An exposed β-strand poses a double chemical problem: its backbone needs hydrogen-bond partners, while the nonpolar side chains around it need shelter from water. The dynein light chain of Nesidiocoris tenuis presents such a strand near its N-terminus, bearing aromatic side chains and lying beside a leucine-rich helix. All structures and binding outcomes described here came from a computer model, and none was measured in an experiment.

Target sequence: MAPFCWVKFSDMSPEMQLDALSVALEGHQKFDSEMNLARHIKTRFDRKYRRFWHCTVGRDFGSYVSHVGKRFIYFHVDQYAILLFKSKSESRKESTNPIERVHHSGQT

Starting minibinder, 76 residues: SSNESILEAARKVYGDRATLDPRRTFTAKSGKEYEFVPVRLDGKVVANINVAKEISDEDLLEMVRENQRRAAEEAQ

This is the structural model for those sequences.
Amino acid sequence: MAPFCWVKFSDMSPEMQLDALSVALEGHQKFDSEMNLARHIKTRFDRKYRRFWHCTVGRDFGSYVSHVGKRFIYFHVDQYAILLFKSKSESRKESTNPIERVHHSGQT
Amino acid sequence: SSNESILEAARKVYGDRATLDPRRTFTAKSGKEYEFVPVRLDGKVVANINVAKEISDEDLLEMVRENQRRAAEEAQ
């Protein structure tokens, strides 16, 4: 059965978007739990696109996050909603990001 | 967004033997139309990629349920 994939919002390149979908499809075949799927996606993206990625998998959730520009995707694989983004890595020293959103917040 | 961009990405992910089927359209009960592109590998559709950027949660759920129904019928 071929799952249905829908990108609801992303600022990623087309290649990176499809990579996210492919990794999620692979994990969907291997894992039955939302936690294991999220770990699979996050781990693969850390390895390929460097740290630190974060992934949430669920069916119905709100979210609001700060992210590195062009490193955000919110998509579906069938009934699963998947949020994947890269946090700003180093200088959280000023930890000034006041607002995280489920929608595109793409502060470049 | 173009089929060329999608095919390039699909080949990097699934290998050079990946192809795209012609675009297909789903018309939701809301009246909105959504296009998607089947990705084919070794004679089998391995993913259906939506090319529209916005879909309501209601329409998305409808598409997912229809896809599951069709898959169940094929498995008959």

In the starting design, the binder's fourth strand paired with the target, Asn48 and Asn50 making backbone hydrogen bonds to target Pro3 and Cys5. Surrounding side chains covered target Phe4 and Trp6. The binder's first helix met target Glu15 and Leu18, and its second reached target His76 and Asp78. Each mutant was made from the best design so far, the incumbent, and compared with it. Replacements always refer to the binder.

## Mutant 1: strand, loop and helices

A9D/N48D/I55L/N67Y altered Ala9, which lay against target Leu18, the strand-pairing Asn48, and Ile55, which rested on target Trp6. Asn67 had touched target Phe4 and hydrogen-bonded to the backbone of target Ala2. Predicted affinity was lower, and no reliable pose emerged. Placing carboxylates beside nonpolar groups may have cost too much desolvation, though no single replacement could be blamed.

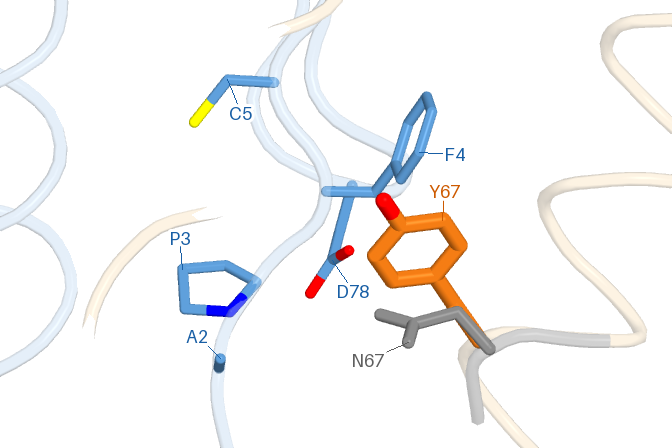
N67Y overlaid on the earlier pose near target Ala2, Phe4 and Asp78, with the old side chain gray, the new one orange and target residues blue. Only one of the repeated predictions is pictured each time, with dashes for its possible hydrogen bonds; the discussion ignores those that don't recur across predictions.

## Mutant 2: three packing positions

In F36V/V45F/V64N, the outgoing Phe36, Val45 and Val64 had packed against target Phe4, Ala2 and Asp78, respectively. This mutant was inferior by the score, and the model could not place it with confidence. Shrinking one nonpolar side chain, enlarging another and making the third polar plausibly spoiled the fit.

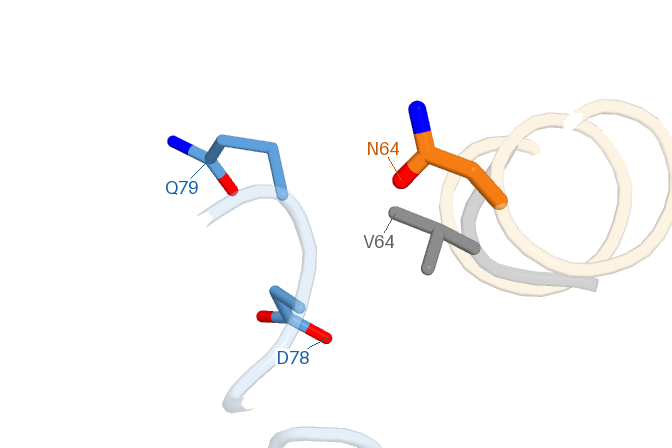
V64N overlaid on the earlier pose beside target Asp78 and Gln79.

## Mutant 3: the pairing strand and its loop

V46A/N48F/A52S/K53S replaced Asn48, which sat on target Phe4, and Ala52, which sat on target Trp6. Val46 had only grazed target Ala2, Pro3 and Leu25, and Lys53 target Val7 and Lys8. The combination was predicted to be very harmful. With the pose uncertain, crowding by the rigid Phe48 ring was just one possible cause.

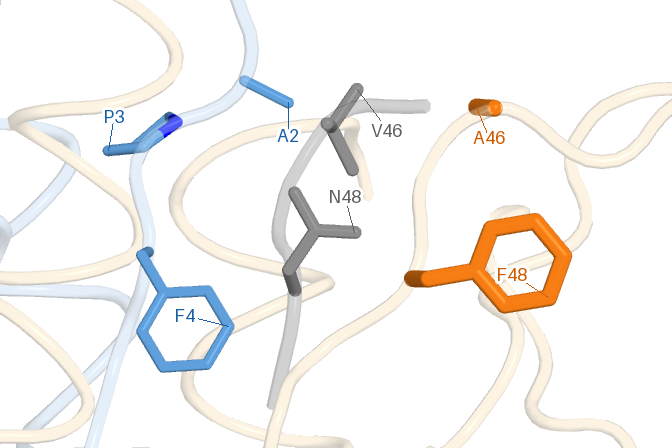
N48F and V46A overlaid on the earlier pose near target Ala2, Pro3 and Phe4.

## Mutant 4: the strand's asparagines

I6L/N48M/N50Y changed Ile6, at the fringe of target Leu18, together with Asn48 and Asn50, whose side chains lay on target Phe4 and Trp6. Predicted affinity fell, and the binding geometry was unresolved. Methionine and tyrosine can make the same backbone bonds as asparagine, so any difficulty in the strand more likely concerned side-chain fit.

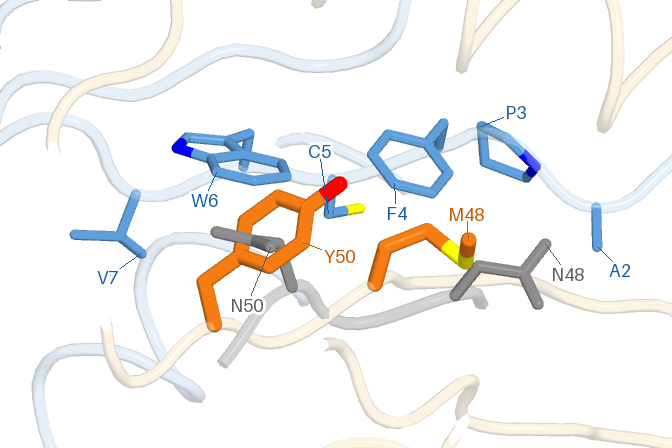
N48M and N50Y overlaid on the earlier pose along target Ala2 to Val7.

## Mutant 5: around the tryptophan

N50V/I55M/Q68H replaced Asn50 and Ile55, both neighbors of target Trp6, and Gln68, which brushed target Gln79. By the score, the result was inferior. No dependable complex was modelled, leaving no contacts to explain the loss or divide it among the replacements.

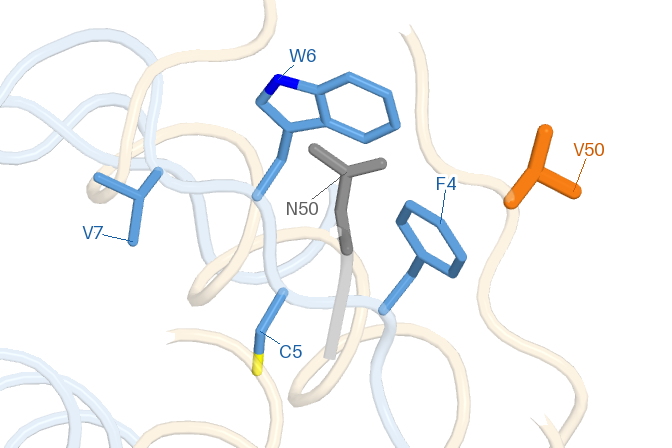
N50V overlaid on the earlier pose beside target Phe4, Cys5, Trp6 and Val7.

## Mutant 6: position 68

Q68Y stood alone, in the second helix, where the glutamine had made only glancing contact with target Gln79. Predicted affinity was much lower, with no trustworthy pose. The light original contact did not explain so large an effect; perhaps there was no room for a stiff aromatic ring.

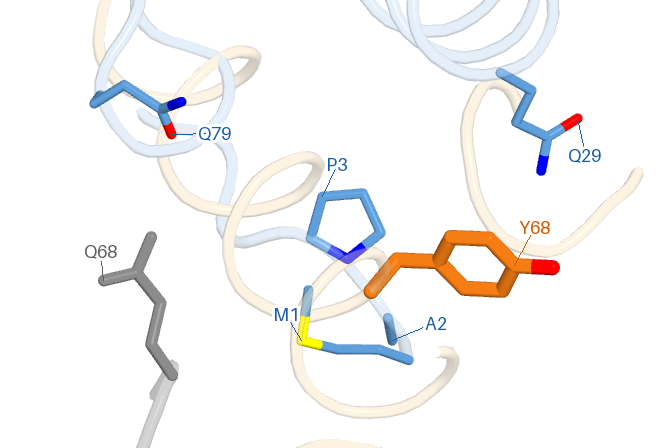
Q68Y overlaid on the earlier pose near target Met1, Gln29 and Gln79.

## Mutant 7: position 10

A10F put a ring in the first helix, in place of a methyl group that scarcely reached target Leu18. The replacement was predicted to be strongly harmful, and the binder found no convincing placement. A nonpolar group suits a leucine neighbor in principle, so the ring's breadth and rigidity were the likelier problem.

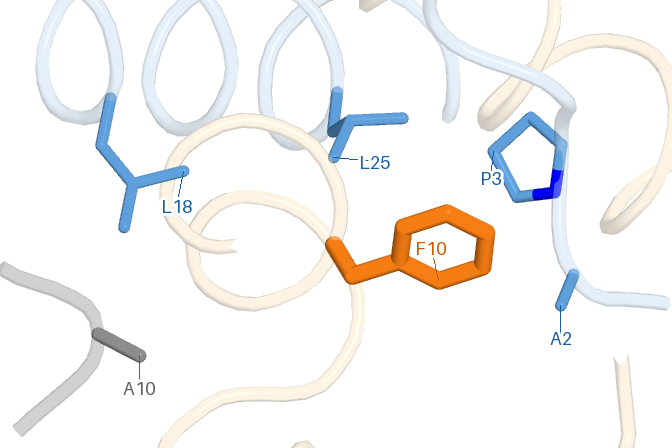
A10F overlaid on the earlier pose near target Pro3, Leu18 and Leu25.

## Mutant 8: loop charge and size

I6L/E54R/I55V altered Ile6 and Glu54, marginal neighbors of target Leu18 and Trp6, respectively, and Ile55, which packed on that tryptophan. The mutant proved inferior by the score, and its pose was unreliable. Every replacement of Ile55 had now accompanied a loss, which hinted at a shape preference, but none had been tested alone.

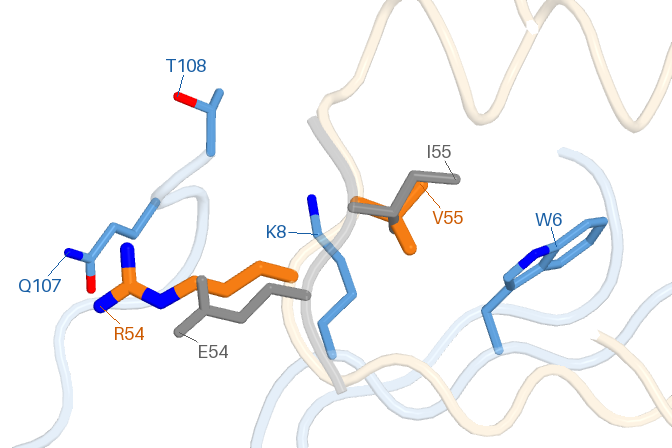
I55V and E54R near target Trp6 and Lys8.

## Mutant 9: position 48

N48G removed the side chain that lay against target Phe4, from a residue whose backbone paired with target Pro3 and Cys5. Predicted affinity dropped, and no pose was well supported. Glycine retains the backbone's bonding groups, but it offers little packing surface and probably loosened the strand.

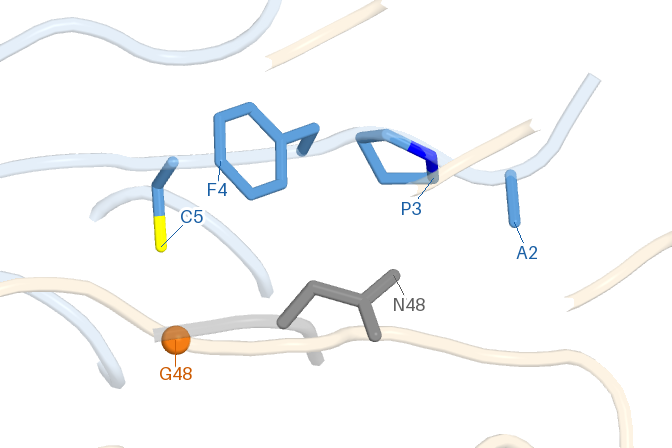
N48G beside target Ala2, Pro3, Phe4 and Cys5.

## Mutant 10: the rim

K12Y/Y34V/A71W replaced Lys12, salt-bridged to target Glu15, Tyr34, on target Trp6, and Ala71, on target Met1. Together they were predicted to be harmful, so the starting design remained the incumbent. Tyr12 could not supply a positive charge and Trp71 added considerable bulk, but without a credible pose neither explanation could be checked.

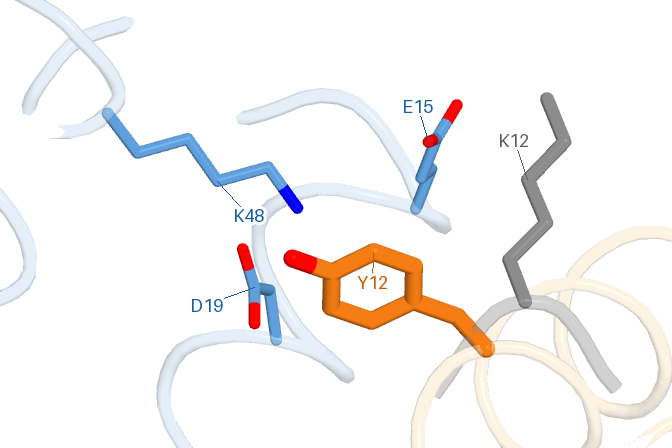
K12Y overlaid on the earlier pose near target Glu15, Asp19 and Lys48.

## Mutant 11: branched side chains

S5V/A9L/N48I/N67V introduced aliphatic groups where Ser5 had skimmed target Pro14, Ala9 had met target Leu18, and Asn48 and Asn67 had flanked target Phe4. The mutant was far inferior by the score, and its position was indeterminate. Valine could not make an amide's hydrogen bond to target Ala2, and β-branched residues at 5 and 67 may have weakened the helices.

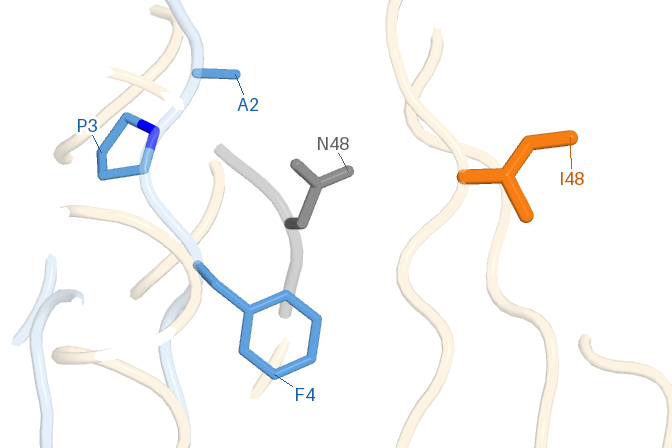
N48I overlaid on the earlier pose near target Ala2, Pro3 and Phe4.

## Mutant 12: aromatic neighbors and acids

F36H/N50V/E54D/D57E changed Phe36, on target Phe4; Asn50 and the more distant Glu54, beside target Trp6; and Asp57, salt-bridged to target Lys8. Predicted affinity was much higher, and this mutant became the incumbent.

His36 still packed on target Phe4. Val50 kept the backbone pairing and now lay against target Phe4, Cys5 and Trp6. Asp54 had no lasting contact, and Glu57 hardly reached target Lys8. Elsewhere, Val13, Tyr14 and Ala47 gained contacts with target Glu26, Gln29 and Leu25, respectively, while Lys12 lost its salt bridge and Tyr34 left target Trp6. A nonpolar, strand-favoring valine plausibly suited the aromatic patch. Yet N50V had also appeared in mutant 5, so any benefit depended on its companions, and the gain belonged to the set.

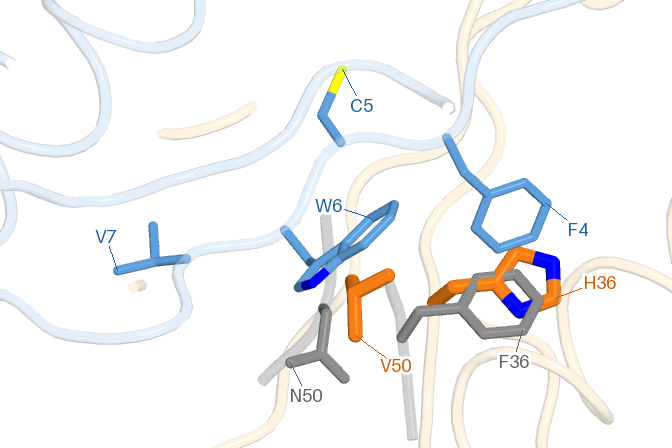
N50V and F36H beside target Phe4, Cys5, Trp6 and Val7.

## Mutant 13: first helix and position 36

S2I/A10M/H36F replaced Ser2 and Ala10, neither in steady contact with the target, and returned His36, on target Phe4, to phenylalanine. The set was predicted to be very harmful. The binder adopted a different pose, with Met10 on target Phe4 and Trp6, Phe36 on target Leu18, and Ile2 unengaged. The added nonpolar surface may have encouraged a competing arrangement.

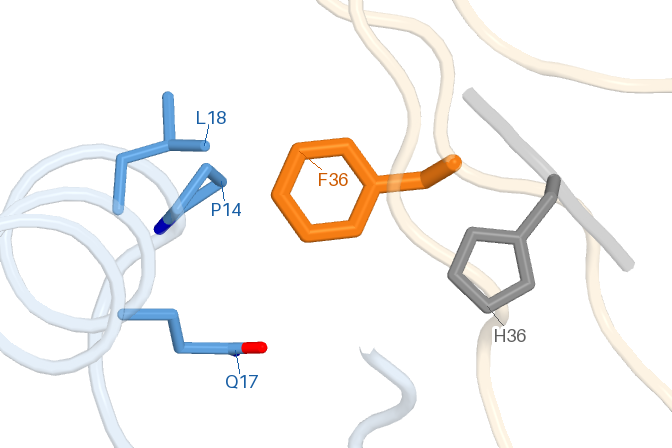
H36F near target Pro14, Gln17 and Leu18, with the old binder overlaid on the new pose.

## Mutant 14: position 10 alone

A10M was next made by itself, lengthening an alanine that had no persistent target contact. It was superior by the score and became the incumbent. Met10 reached target Ser22 and Leu25, and Ile49 gained contact with target Cys5. Flexible methionine could presumably adapt where phenylalanine could not, although the two were tested in different backgrounds. The result also implicated S2I, H36F or both in the preceding loss.

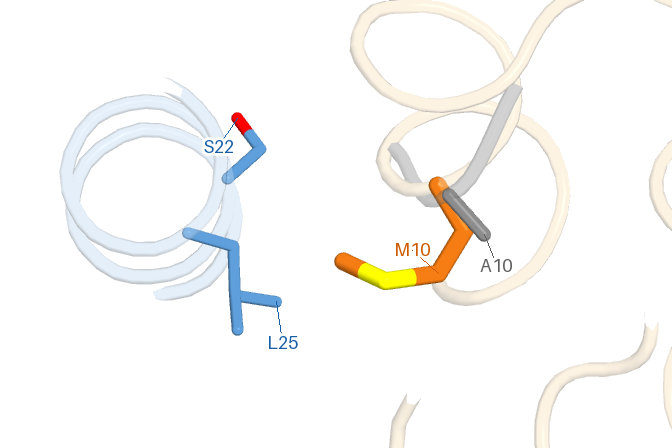
A10M beside target Ser22 and Leu25.

## Mutant 15: contacts along the helices

S1W/I6D/Y14I/N67W replaced Ser1 and Ile6, both now against target Leu18, Tyr14, on target Gln29, and Asn67, on target Phe4. Predicted affinity was far lower, and the model settled on no firm pose. A carboxylate against leucine was a likely liability, as were the bulky indoles. Like the earlier changes to Asn67, this one was never isolated.

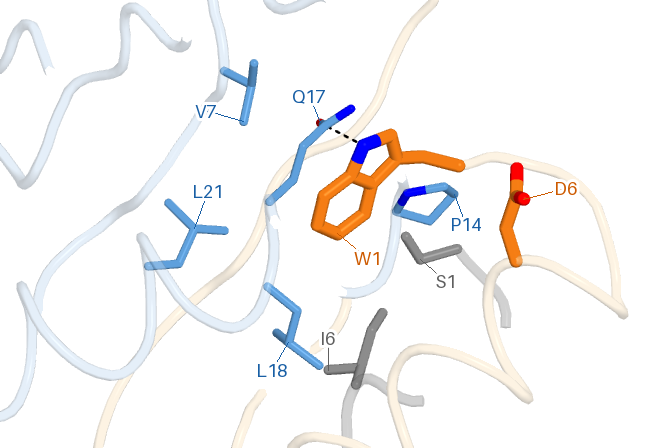
S1W and I6D near target Val7, Pro14, Leu18 and Leu21.

## Mutant 16: charges on the first helix

S5E/K12R/V13K altered Ser5, barely in reach of target Leu18; Lys12, near the like charge of target Lys48; and Val13, against target Ser22, Leu25 and Glu26. The combination was predicted to be helpful and gave a new incumbent.

The pose shifted. Arg12 formed a salt bridge with target Glu15, while Glu5 and Lys13 packed on target Pro14 and Leu18, respectively. Ser2 and Asn3 met target Val7, with Asn3 hydrogen-bonding to its backbone. Met10 left target Ser22 and Leu25, and Ala47 also left that leucine. Exchanging a repulsion for an ion pair may have helped, as may the long carbon stems of the new side chains, but their contributions were not separated.

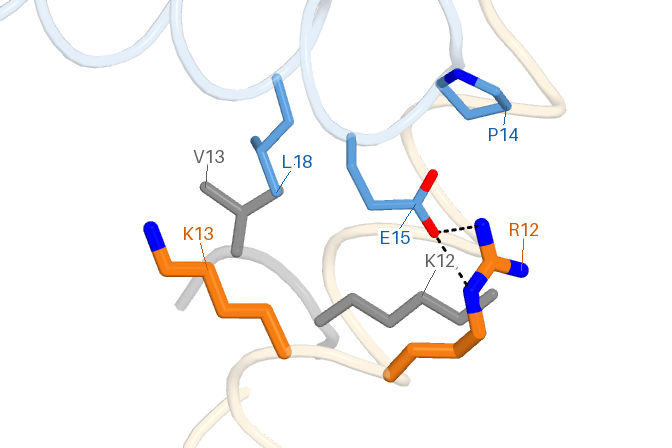
V13K and K12R near target Pro14, Glu15 and Leu18, with the old binder overlaid on the new pose.

## Mutant 17: amide to alkyl

N48L replaced an asparagine that paired with target Pro3 and Cys5, touched target Phe4, and now also hydrogen-bonded to the backbone of target Ala2. Predicted affinity was essentially unchanged, and the incumbent stayed. Leu48 preserved the strand pairing and packed on target Ala2, Pro3 and Phe4. Leucine resembles asparagine in shape, and its added packing apparently offset the lost hydrogen bond.

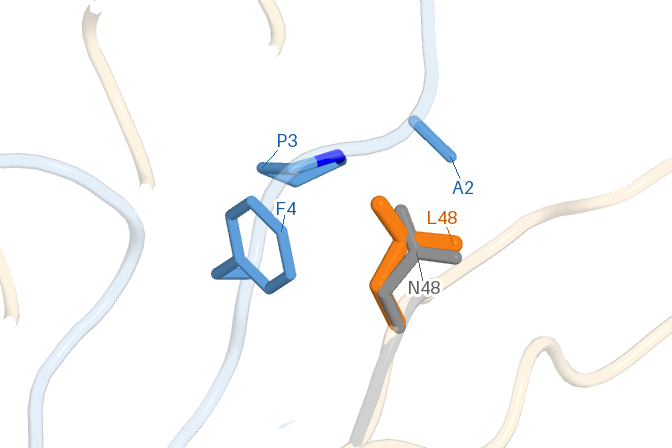
N48L beside target Ala2, Pro3 and Phe4.

## The resulting design

The best design was mutant 16, carrying S5E/A10M/K12R/V13K/F36H/N50V/E54D/D57E. Its predicted affinity was much higher than that of the starting design, and its interface was modelled with confidence.

Final sequence: SSNEEILEAMRRKYGDRATLDPRRTFTAKSGKEYEHVPVRLDGKVVANIVVAKDISEEDLLEMVRENQRRAAEEAQ

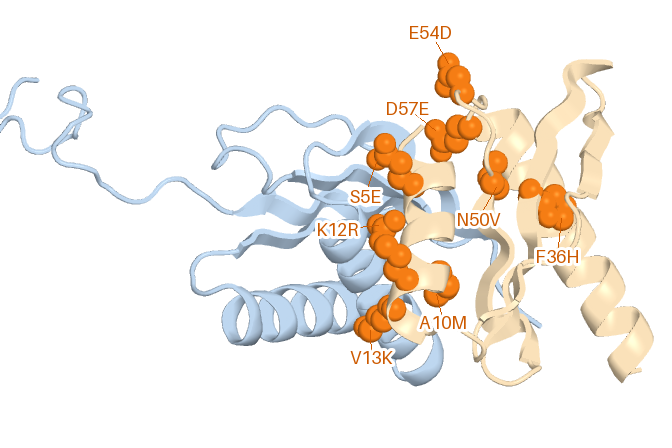
The whole final complex, with the target pale blue, the binder pale orange and side chains that differ from the start as orange spheres.

## What this target wants

The predictions favored a paired strand with close-fitting side chains around it. Binder positions 48 and 50 supplied the backbone bonds to target Pro3 and Cys5. Position 48 accepted asparagine or similarly shaped leucine in the final background, whereas glycine was unfavorable in the starting one. Val50, introduced with His36, covered target Phe4 and Trp6. His36, Met63, Val64 and Asn67 also surrounded that phenylalanine, Ile55 rested on the tryptophan, and Asn67 offered its amide to target Ala2.

On the first helix, the favored design set Ile6 against target Val7 and Leu21, and Ala9, flexible Met10 and the stem of Lys13 against target Leu18. Positive Arg12 faced target Glu15. One possible weakness remained, with Glu57 near the like charge of target Asp60.

The clearest things to avoid, each predicted to be harmful alone in the starting design, were phenylalanine at 10, tyrosine at 68 and glycine at 48. Acids beside nonpolar patches and replacements of Ile55 or Asn67 were also suspect, though the evidence came only from combined changes.